Biochemist: The surface this nanobody covers on its target, a DUF5615 domain-containing protein, combines helices, loops and a little strand.

The target sequence is: MSEIRLYVDEDASEGAVIVALRARGIDVVTTAETGHLGVADADQLAWATEQERVLYTFNVRDFARLHGEYLSKGLRHCGIVVLPDQHCSTREKIRRVARFIRSKTAEDMSGHMEYL

The starting binder is: EVQLVESGGGVVQPGRSLRLSCAASGFTFRLYEMHWVRQAPGKGLEWIGNIDIFESTEYNPSLKSLVTISRDDSTNTLYLQMNSLRAEDTAIYYCARRNVGPPRGLSLDRYLDSWGKGTLVTVSS

A model of the two together, with the target as the first chain:
């Protein structure tokens, strides 16, 4: 059973959240750190999948569409987690993401989309 | 399986130019920042430069006037052009892919996660 490793898109890469997740020992990389700012959502997901990382995003609509396309084509990504309520506090975002990481494995997320 | 295979090395005379190639497979090459690194006999690793996914380059300042890095995403190939070669350019030349794991320091072995086996360039009269 492998621990979840996160790939965080630009909008979800709030500094305080990233620092707090890393302080908890969670393996997190951001779109900016990997040099993927400006890359299309489909390529973001493909790259995250090659890295065996779960993609964390606020963009429910675009990634739900990509997830559906993967299912229809028989393709498998390494997981998508979305936070639909991006207006909740920084503390609440950290709590939800950390709880998610504790409750799931990388294997659980293969081919799945999870809402926080 | 990620594979990086360098080619184009050999013996060259001082003052000549040489172009090295690196054939990539097993990953989506166009989405990765790529690097060239060299190791002279008995020396440590020396970073030469990189090229990002938008073809923007950075170079080791000591080598900047002598080298050019390019990429061809349609053939999954990374290139290193070296000009005005000198005896001190004798080294094994490696291509490498940027490490995308969590930050743990900036040593080349933590920064670059996949390496080729290298190609030897010998600059000799």
């Amino acid at each position: 059973m492998s621990e979840i490793r996160l790939y965080v898109d630009e909008d979800a890469s709030e500094g305080a959240v990233i620092v707090a997740l890393r302080a908890r020992g969670i393996d997190v990389v951001t779109t900016a750190e990997t040099g993927h700012l400006g890359v299309a959502d489909a390529d973001q997901l493909a790259w995250a999948t090659e890295q065996e990382r779960v993609l964390y995003t606020f963009n429910v609509r675009d990634f739900a569409r990509l997830h559906g396309e993967y299912l229809s084509k028989g393709l498998r990504h390494c997981g998508i987690v979305v936070l639909p309520d991006q207006h909740c506090s920084t503390r609440e975002k950290i709590r939800r993401v950390a709880r998610f990481i504790r409750s799931k494995t990388a294997e659980d997320m293969s081919g799945h989309m999870e809402y926080l | 399986e990620v594979q990086l295979v360098e080619s184009g090395g050999g013996v060259v005379q001082p003052g000549r130019s040489l172009r090295l190639s690196c054939a990539a497979s097993g990953f989506t090459f166009r989405l990765y920042e790529m690097h060239w690194v060299r190791q002279a006999p008995g020396k440590g690793l020396e970073w030469i430069g990189n090229i990002d996914i938008f073809e923007s380059t950075e170079y080791n300042p000591s080598l900047k006037s002598l080298v050019t890095i390019s990429r061809d995403d349609s053939t999954n190939t990374l290139y290193l052009q070296m000009n005005s070669l000198r005896a001190e350019d004798t080294a094994i030349y490696y291509c490498a892919r940027r490490n995308v794991g969590p930050p743990r320091g900036l040593s080349l072995d933590r920064y670059l996660d996949s390496w080729g086996k290298g190609t030897l360039v010998t600059v000799s009269s």

Structural biologist: All structures and outcomes here are computed predictions, not measurements. Numbering runs sequentially along each chain, without an antibody scheme. Initially, the binder's CDR1 loop lies against the target's helical residues D43, W47, E50 and Q51, while CDR3 reaches D27, E33, T34, W47 and Q51. Each trial is compared with the reference, the best design so far.

Biochemist: The first trial combines R30T and Y32W in CDR1 with F54L in CDR2. Would this variant lose grip on the target?

Structural biologist: Yes, its predicted grip loosens greatly. Binder R30 forms a salt bridge with target D43, Y32 rests on target W47 and hydrogen-bonds to E50 and Q51, and F54 only grazes a target loop. The variant cannot be placed reliably. Losing the charge and the tyrosine hydroxyl may hurt, but no single change can be blamed.

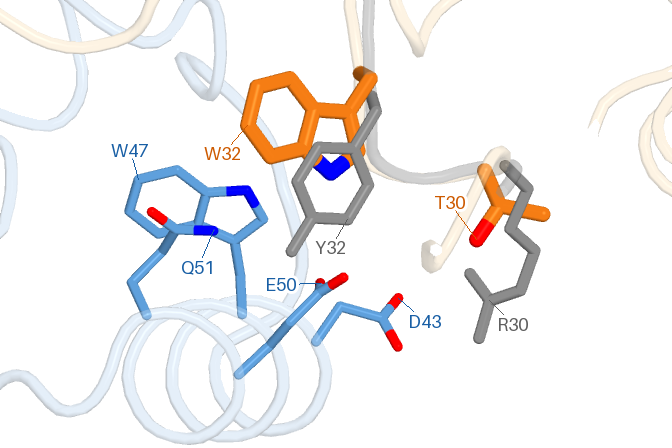
Y32W and R30T, with old side chains gray, new ones orange, and target D43, W47, E50 and Q51 blue. Throughout, dashed lines are the polar contacts of just the one model drawn; the description keeps to bonds found in a majority of the models.

Biochemist: True or false: relative to the reference, P102L would favor binding.

Structural biologist: False; it is predicted to disfavor binding. This CDR3 proline sits against target D27, and with leucine no dependable arrangement emerges. Proline's rigid ring may help shape the loop.

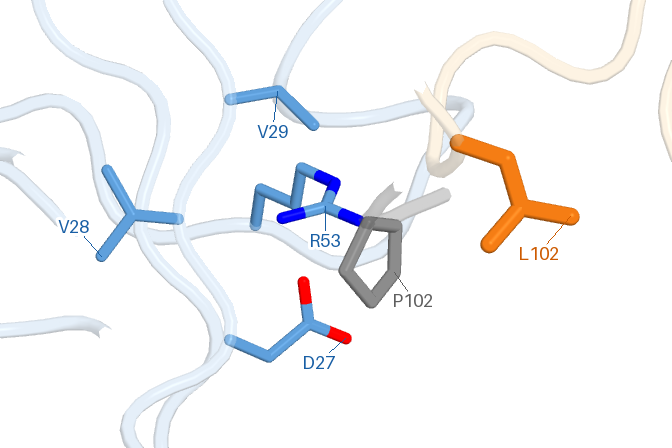
P102L with target D27, V28, V29 and R53.

Biochemist: Were the binder to carry F54K, how would it fare?

Structural biologist: Likely better than the reference, so F54K is carried forward. Phenylalanine brushes target G35, L37 and V39, and lysine brushes only L37. Binder R98, V100 and P102 also lose their packing against target T34, Q51 and D27, respectively, so the contacts do not explain the gain.

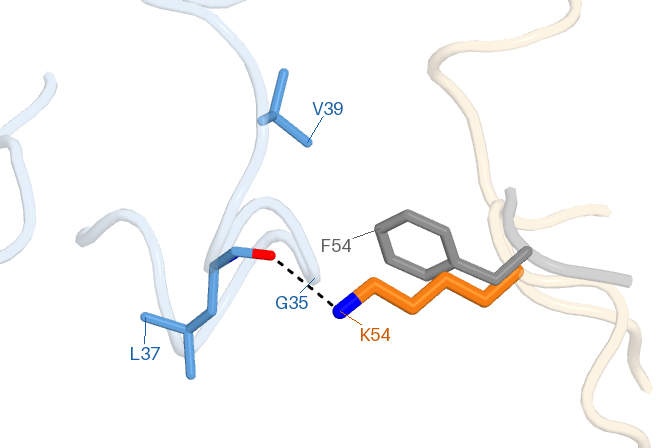
F54K with target G35, L37 and V39.

Biochemist: Does the binder bind better with I53Y?

Structural biologist: No, it is predicted to bind far worse. This CDR2 isoleucine lightly touches target G35, H36 and V39, and the variant has no trustworthy placement. An aromatic ring may be too bulky beside that loop.

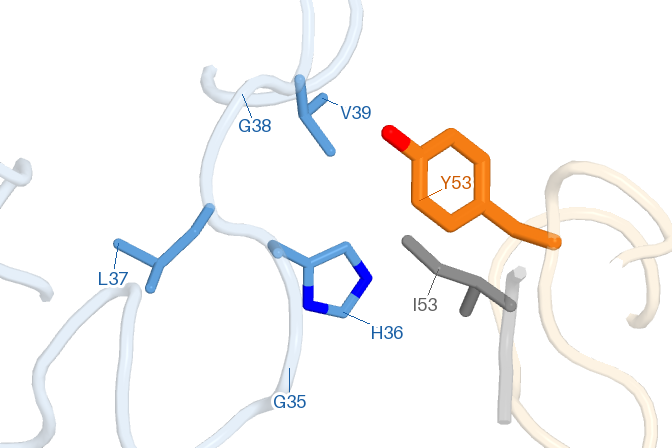
I53Y with the target loop from G35 to V39.

Biochemist: How does V100W, in CDR3, alter the interaction?

Structural biologist: The predicted interaction is enhanced, and this becomes the reference. Valine rests against target T34 and W47. Tryptophan keeps those, extends to V29, E33 and Q51, and makes backbone hydrogen bonds with target R5, Q51 and R53. Binder G101 gains a backbone hydrogen bond to target Q51, while binder P102 and Y32 settle against target R5 and E50, respectively. The broad ring probably covers surface that valine cannot reach, helping seat the loop.

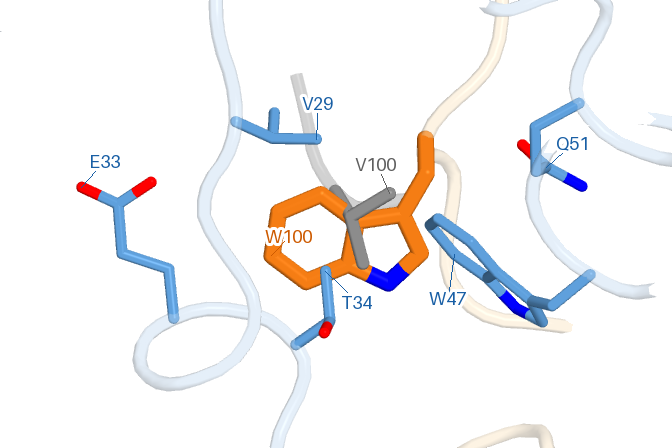
V100W with target V29, E33, T34, W47 and Q51.

Biochemist: Does combining E55G, W100V and L106A favor or disfavor binding?

Structural biologist: It strongly disfavors predicted binding. Valine at position 100 retains only target W47, and the contacts just gained by binder Y32, G101 and P102 disappear, although binder R98 gains a hydrogen bond to the target's E33 backbone. Positions 55 in CDR2 and 106 in CDR3 make no consistent contact before or after. Losing tryptophan is a plausible cause, but this trial does not isolate it.

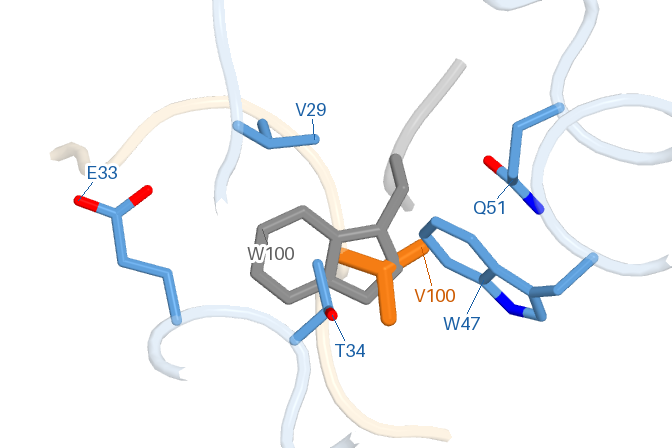
W100V with target V29, E33, T34, W47 and Q51.

Biochemist: If the L31H variant were made, would it lose grip?

Structural biologist: Yes, its grip is expected to loosen sharply. In CDR1, L31 nestles against target D43 and W47 and makes a backbone hydrogen bond to H36. Histidine leaves the binder's position uncertain. Its flat, polar ring may fit beside W47 less well than leucine's branched hydrocarbon.

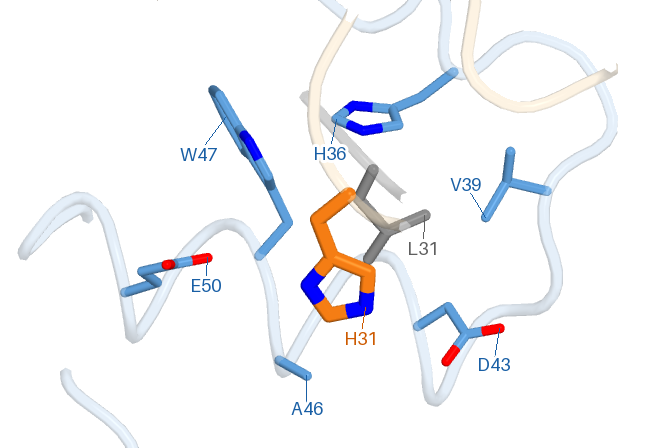
L31H with target H36, D43, W47 and their neighbors.

Biochemist: True or false: G101Q would favor binding.

Structural biologist: False; modelled binding is far worse. The backbone of G101 in CDR3 hydrogen-bonds to target R5 and Q51, whereas glutamine yields no reliable complex. Lacking a side chain, glycine may allow a turn or close approach that glutamine obstructs.

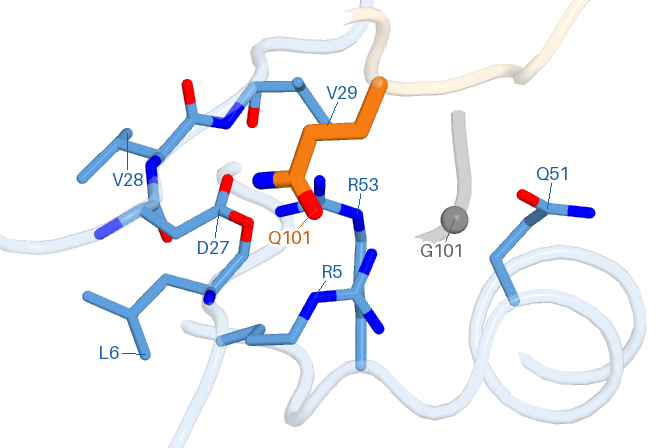
G101Q laid onto the earlier design's pose, with target residues including R5, Q51 and R53.

Biochemist: Were the binder to carry T28V, W100V and G101R, how would it fare?

Structural biologist: Likely far worse than the reference. In CDR1, T28 hydrogen-bonds to target E50 through both backbone and side chain, and valine lacks the hydroxyl. The other changes remove the large ring beside target W47 and the glycine beside target R5 and Q51. Any of these could contribute, and the variant's placement is too uncertain to show new contacts.

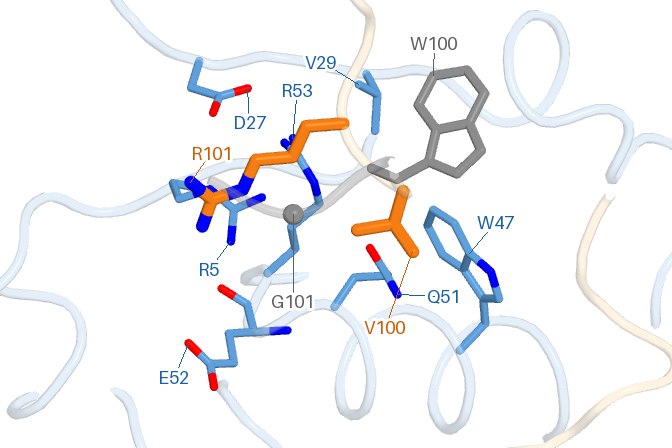
W100V and G101R laid onto the earlier design's pose, with target residues including R5, W47 and Q51.

Biochemist: Does the binder bind better with R30N?

Structural biologist: No, predicted binding is worse. The salt bridge from CDR1 to target D43 goes, and the shorter, neutral asparagine finds no lasting partner. Binder L31 gains packing against target H36, apparently too little to replace the charge pair.

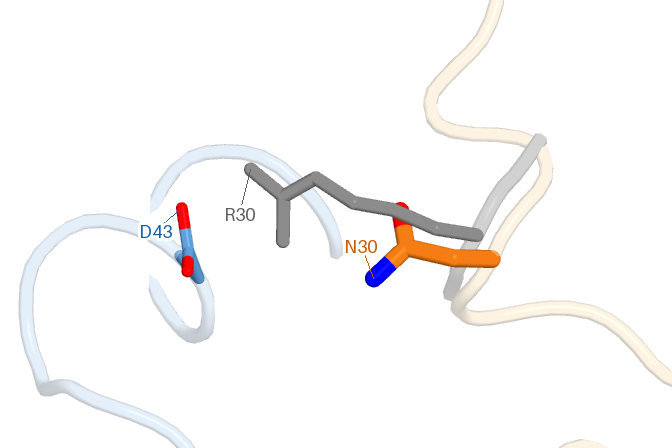
R30N with target D43.

Biochemist: How does W100I alter the interaction?

Structural biologist: The computed interaction is greatly diminished. Isoleucine still meets target V29, W47 and Q51, but loses E33, T34 and the position's backbone hydrogen bonds. Binder G101 loses its bond to target Q51 and P102 leaves target R5, although R98 gains a bond to the target's E33 backbone. Hydrophobicity alone seems insufficient without tryptophan's size and shape.

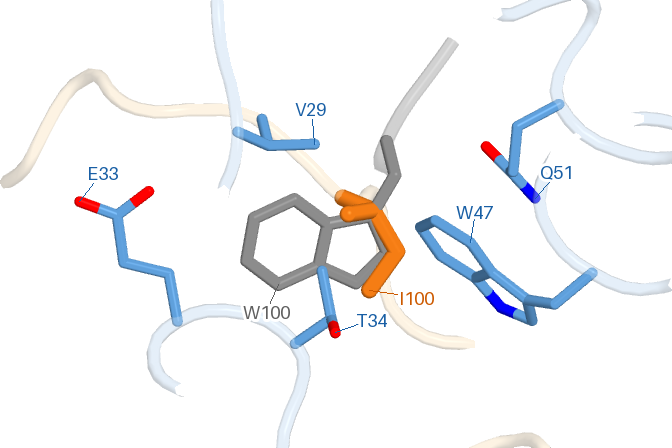
W100I with target V29, E33, T34, W47 and Q51.

Biochemist: Do L31K, I53V and P103G together favor or disfavor binding?

Structural biologist: They heavily disfavor it in the prediction, leaving no credible bound arrangement. Lysine brings a charge where leucine meets target D43 and W47. Valine shortens binder I53, which by now rests on target G35 and H36. Binder P103 has no regular contact, but glycine could slacken CDR3. These effects cannot be separated.

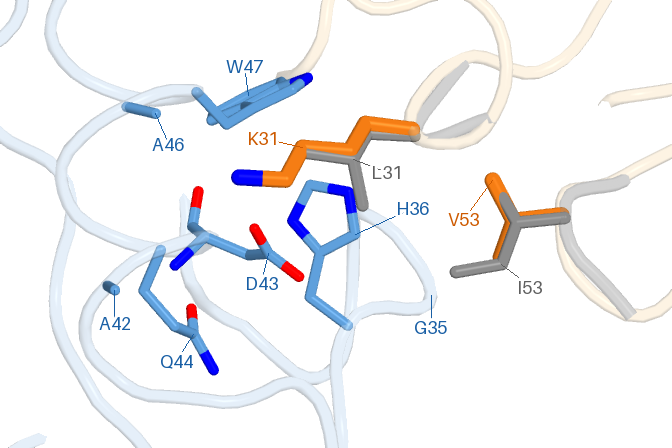
L31K and I53V laid onto the earlier design's pose, with target residues including G35, H36, D43 and W47.

Biochemist: Would a variant with L31Y, Y32F and R97I lose grip?

Structural biologist: Yes, its modelled grip is much looser. L31Y enlarges the side chain against target D43 and W47, Y32F removes the hydroxyl available to target E50 and Q51, and R97I replaces a CDR3 arginine that skims target Q51. Crowding and lost hydrogen bonds are both plausible, but the complex is too poorly defined to tell.

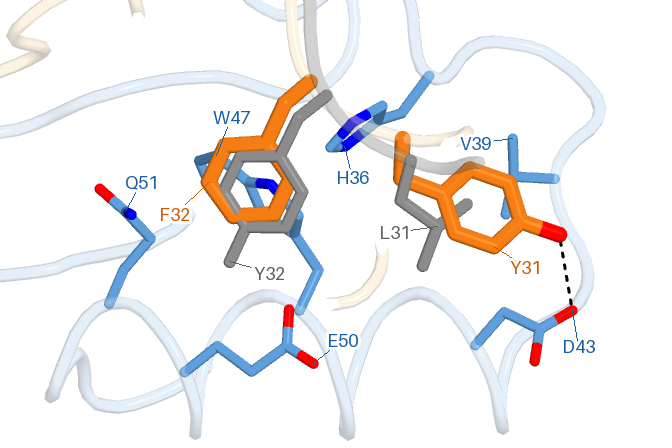
L31Y and Y32F with target H36, V39, D43, W47, E50 and Q51.

Biochemist: True or false: L31F would favor binding.

Structural biologist: False; it is predicted to disfavor binding strongly. Phenylalanine keeps leucine's contacts, adds packing against target H36 and V39, and gains a backbone hydrogen bond to target W47. The contacts therefore do not explain the loss. Perhaps a ring fits awkwardly here, which would also agree with L31H.

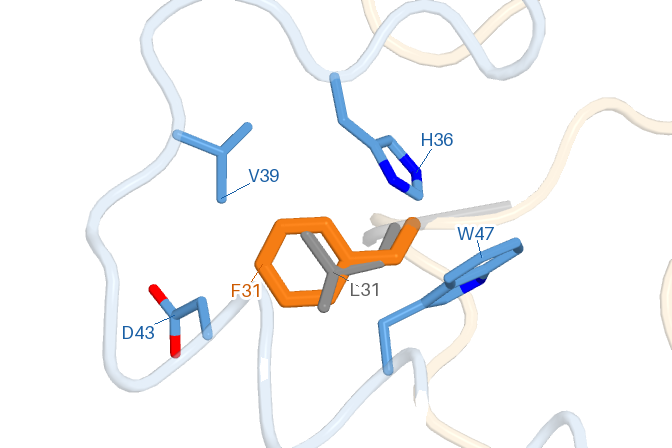
L31F with target H36, V39, D43 and W47.

Biochemist: Were the binder to carry F27Y, G105S and L112F, how would it fare?

Structural biologist: Likely better than the reference, and all three are kept. Position 27 in CDR1 only grazes target E50 with either ring, and CDR3 positions 105 and 112 make no persistent contact before or after. Binder K54 gains a hydrogen bond to the target's L37 backbone. Meanwhile, W100 loses its bond to target R5 and its packing against Q51, and G101 loses its bond to target Q51. The benefit may be indirect, and no single change earns the credit.

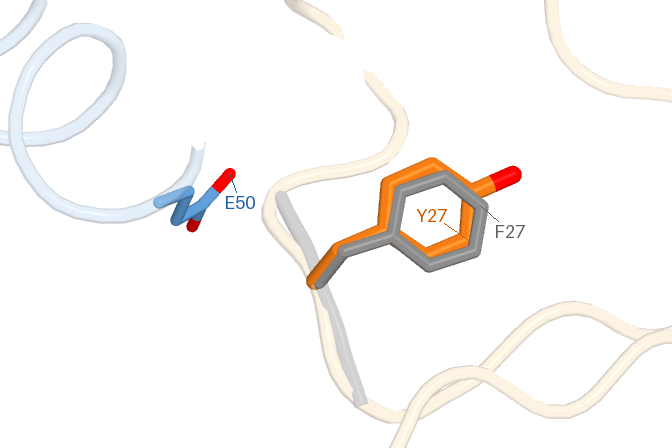
F27Y with target E50.

Biochemist: Which design is best overall?

Structural biologist: The one carrying F27Y, F54K, V100W, G105S and L112F. It is predicted to bind far better than the start, with moderate confidence in its interface.

Its sequence is: EVQLVESGGGVVQPGRSLRLSCAASGYTFRLYEMHWVRQAPGKGLEWIGNIDIKESTEYNPSLKSLVTISRDDSTNTLYLQMNSLRAEDTAIYYCARRNWGPPRSLSLDRYFDSWGKGTLVTVSS

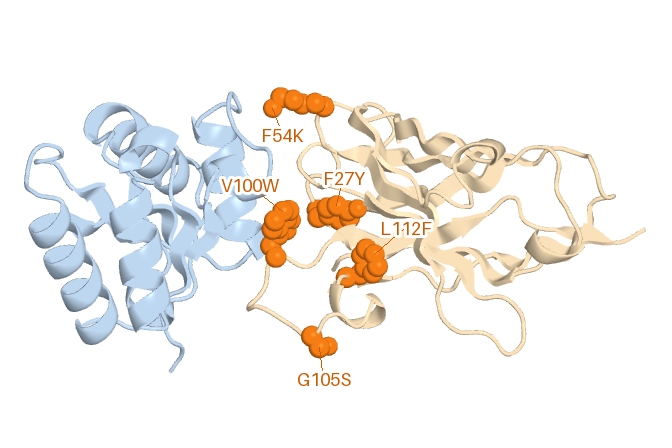
The whole final complex, with the target pale blue, the binder pale orange, and side chains that differ from the start as orange spheres.

Biochemist: What does this target want from a binder?

Structural biologist: The predictions favor hydrophobic packing around target W47, bordered by polar partners. In CDR1, that means the T28 hydroxyl for target E50, the long, positive R30 for target D43, and the aliphatic L31 against target D43 and W47. Binder Y32 supplies both a ring for W47 and a hydroxyl for target E50 and Q51.

In CDR3, they favor tryptophan at 100, spanning target E33, T34 and W47, followed by glycine at 101 and proline at 102. In CDR2, they favor I53 against target G35 and H36, with K54 reaching the target's L37 backbone. Binder Y27, S105 and F112 are supported only as a group.

The predictions argue against rings at 31, tyrosine at 53, a short neutral residue at 30, smaller aliphatic residues at 100, and longer side chains at 101 or 102. As L31F shows, touching more of the target need not improve predicted binding.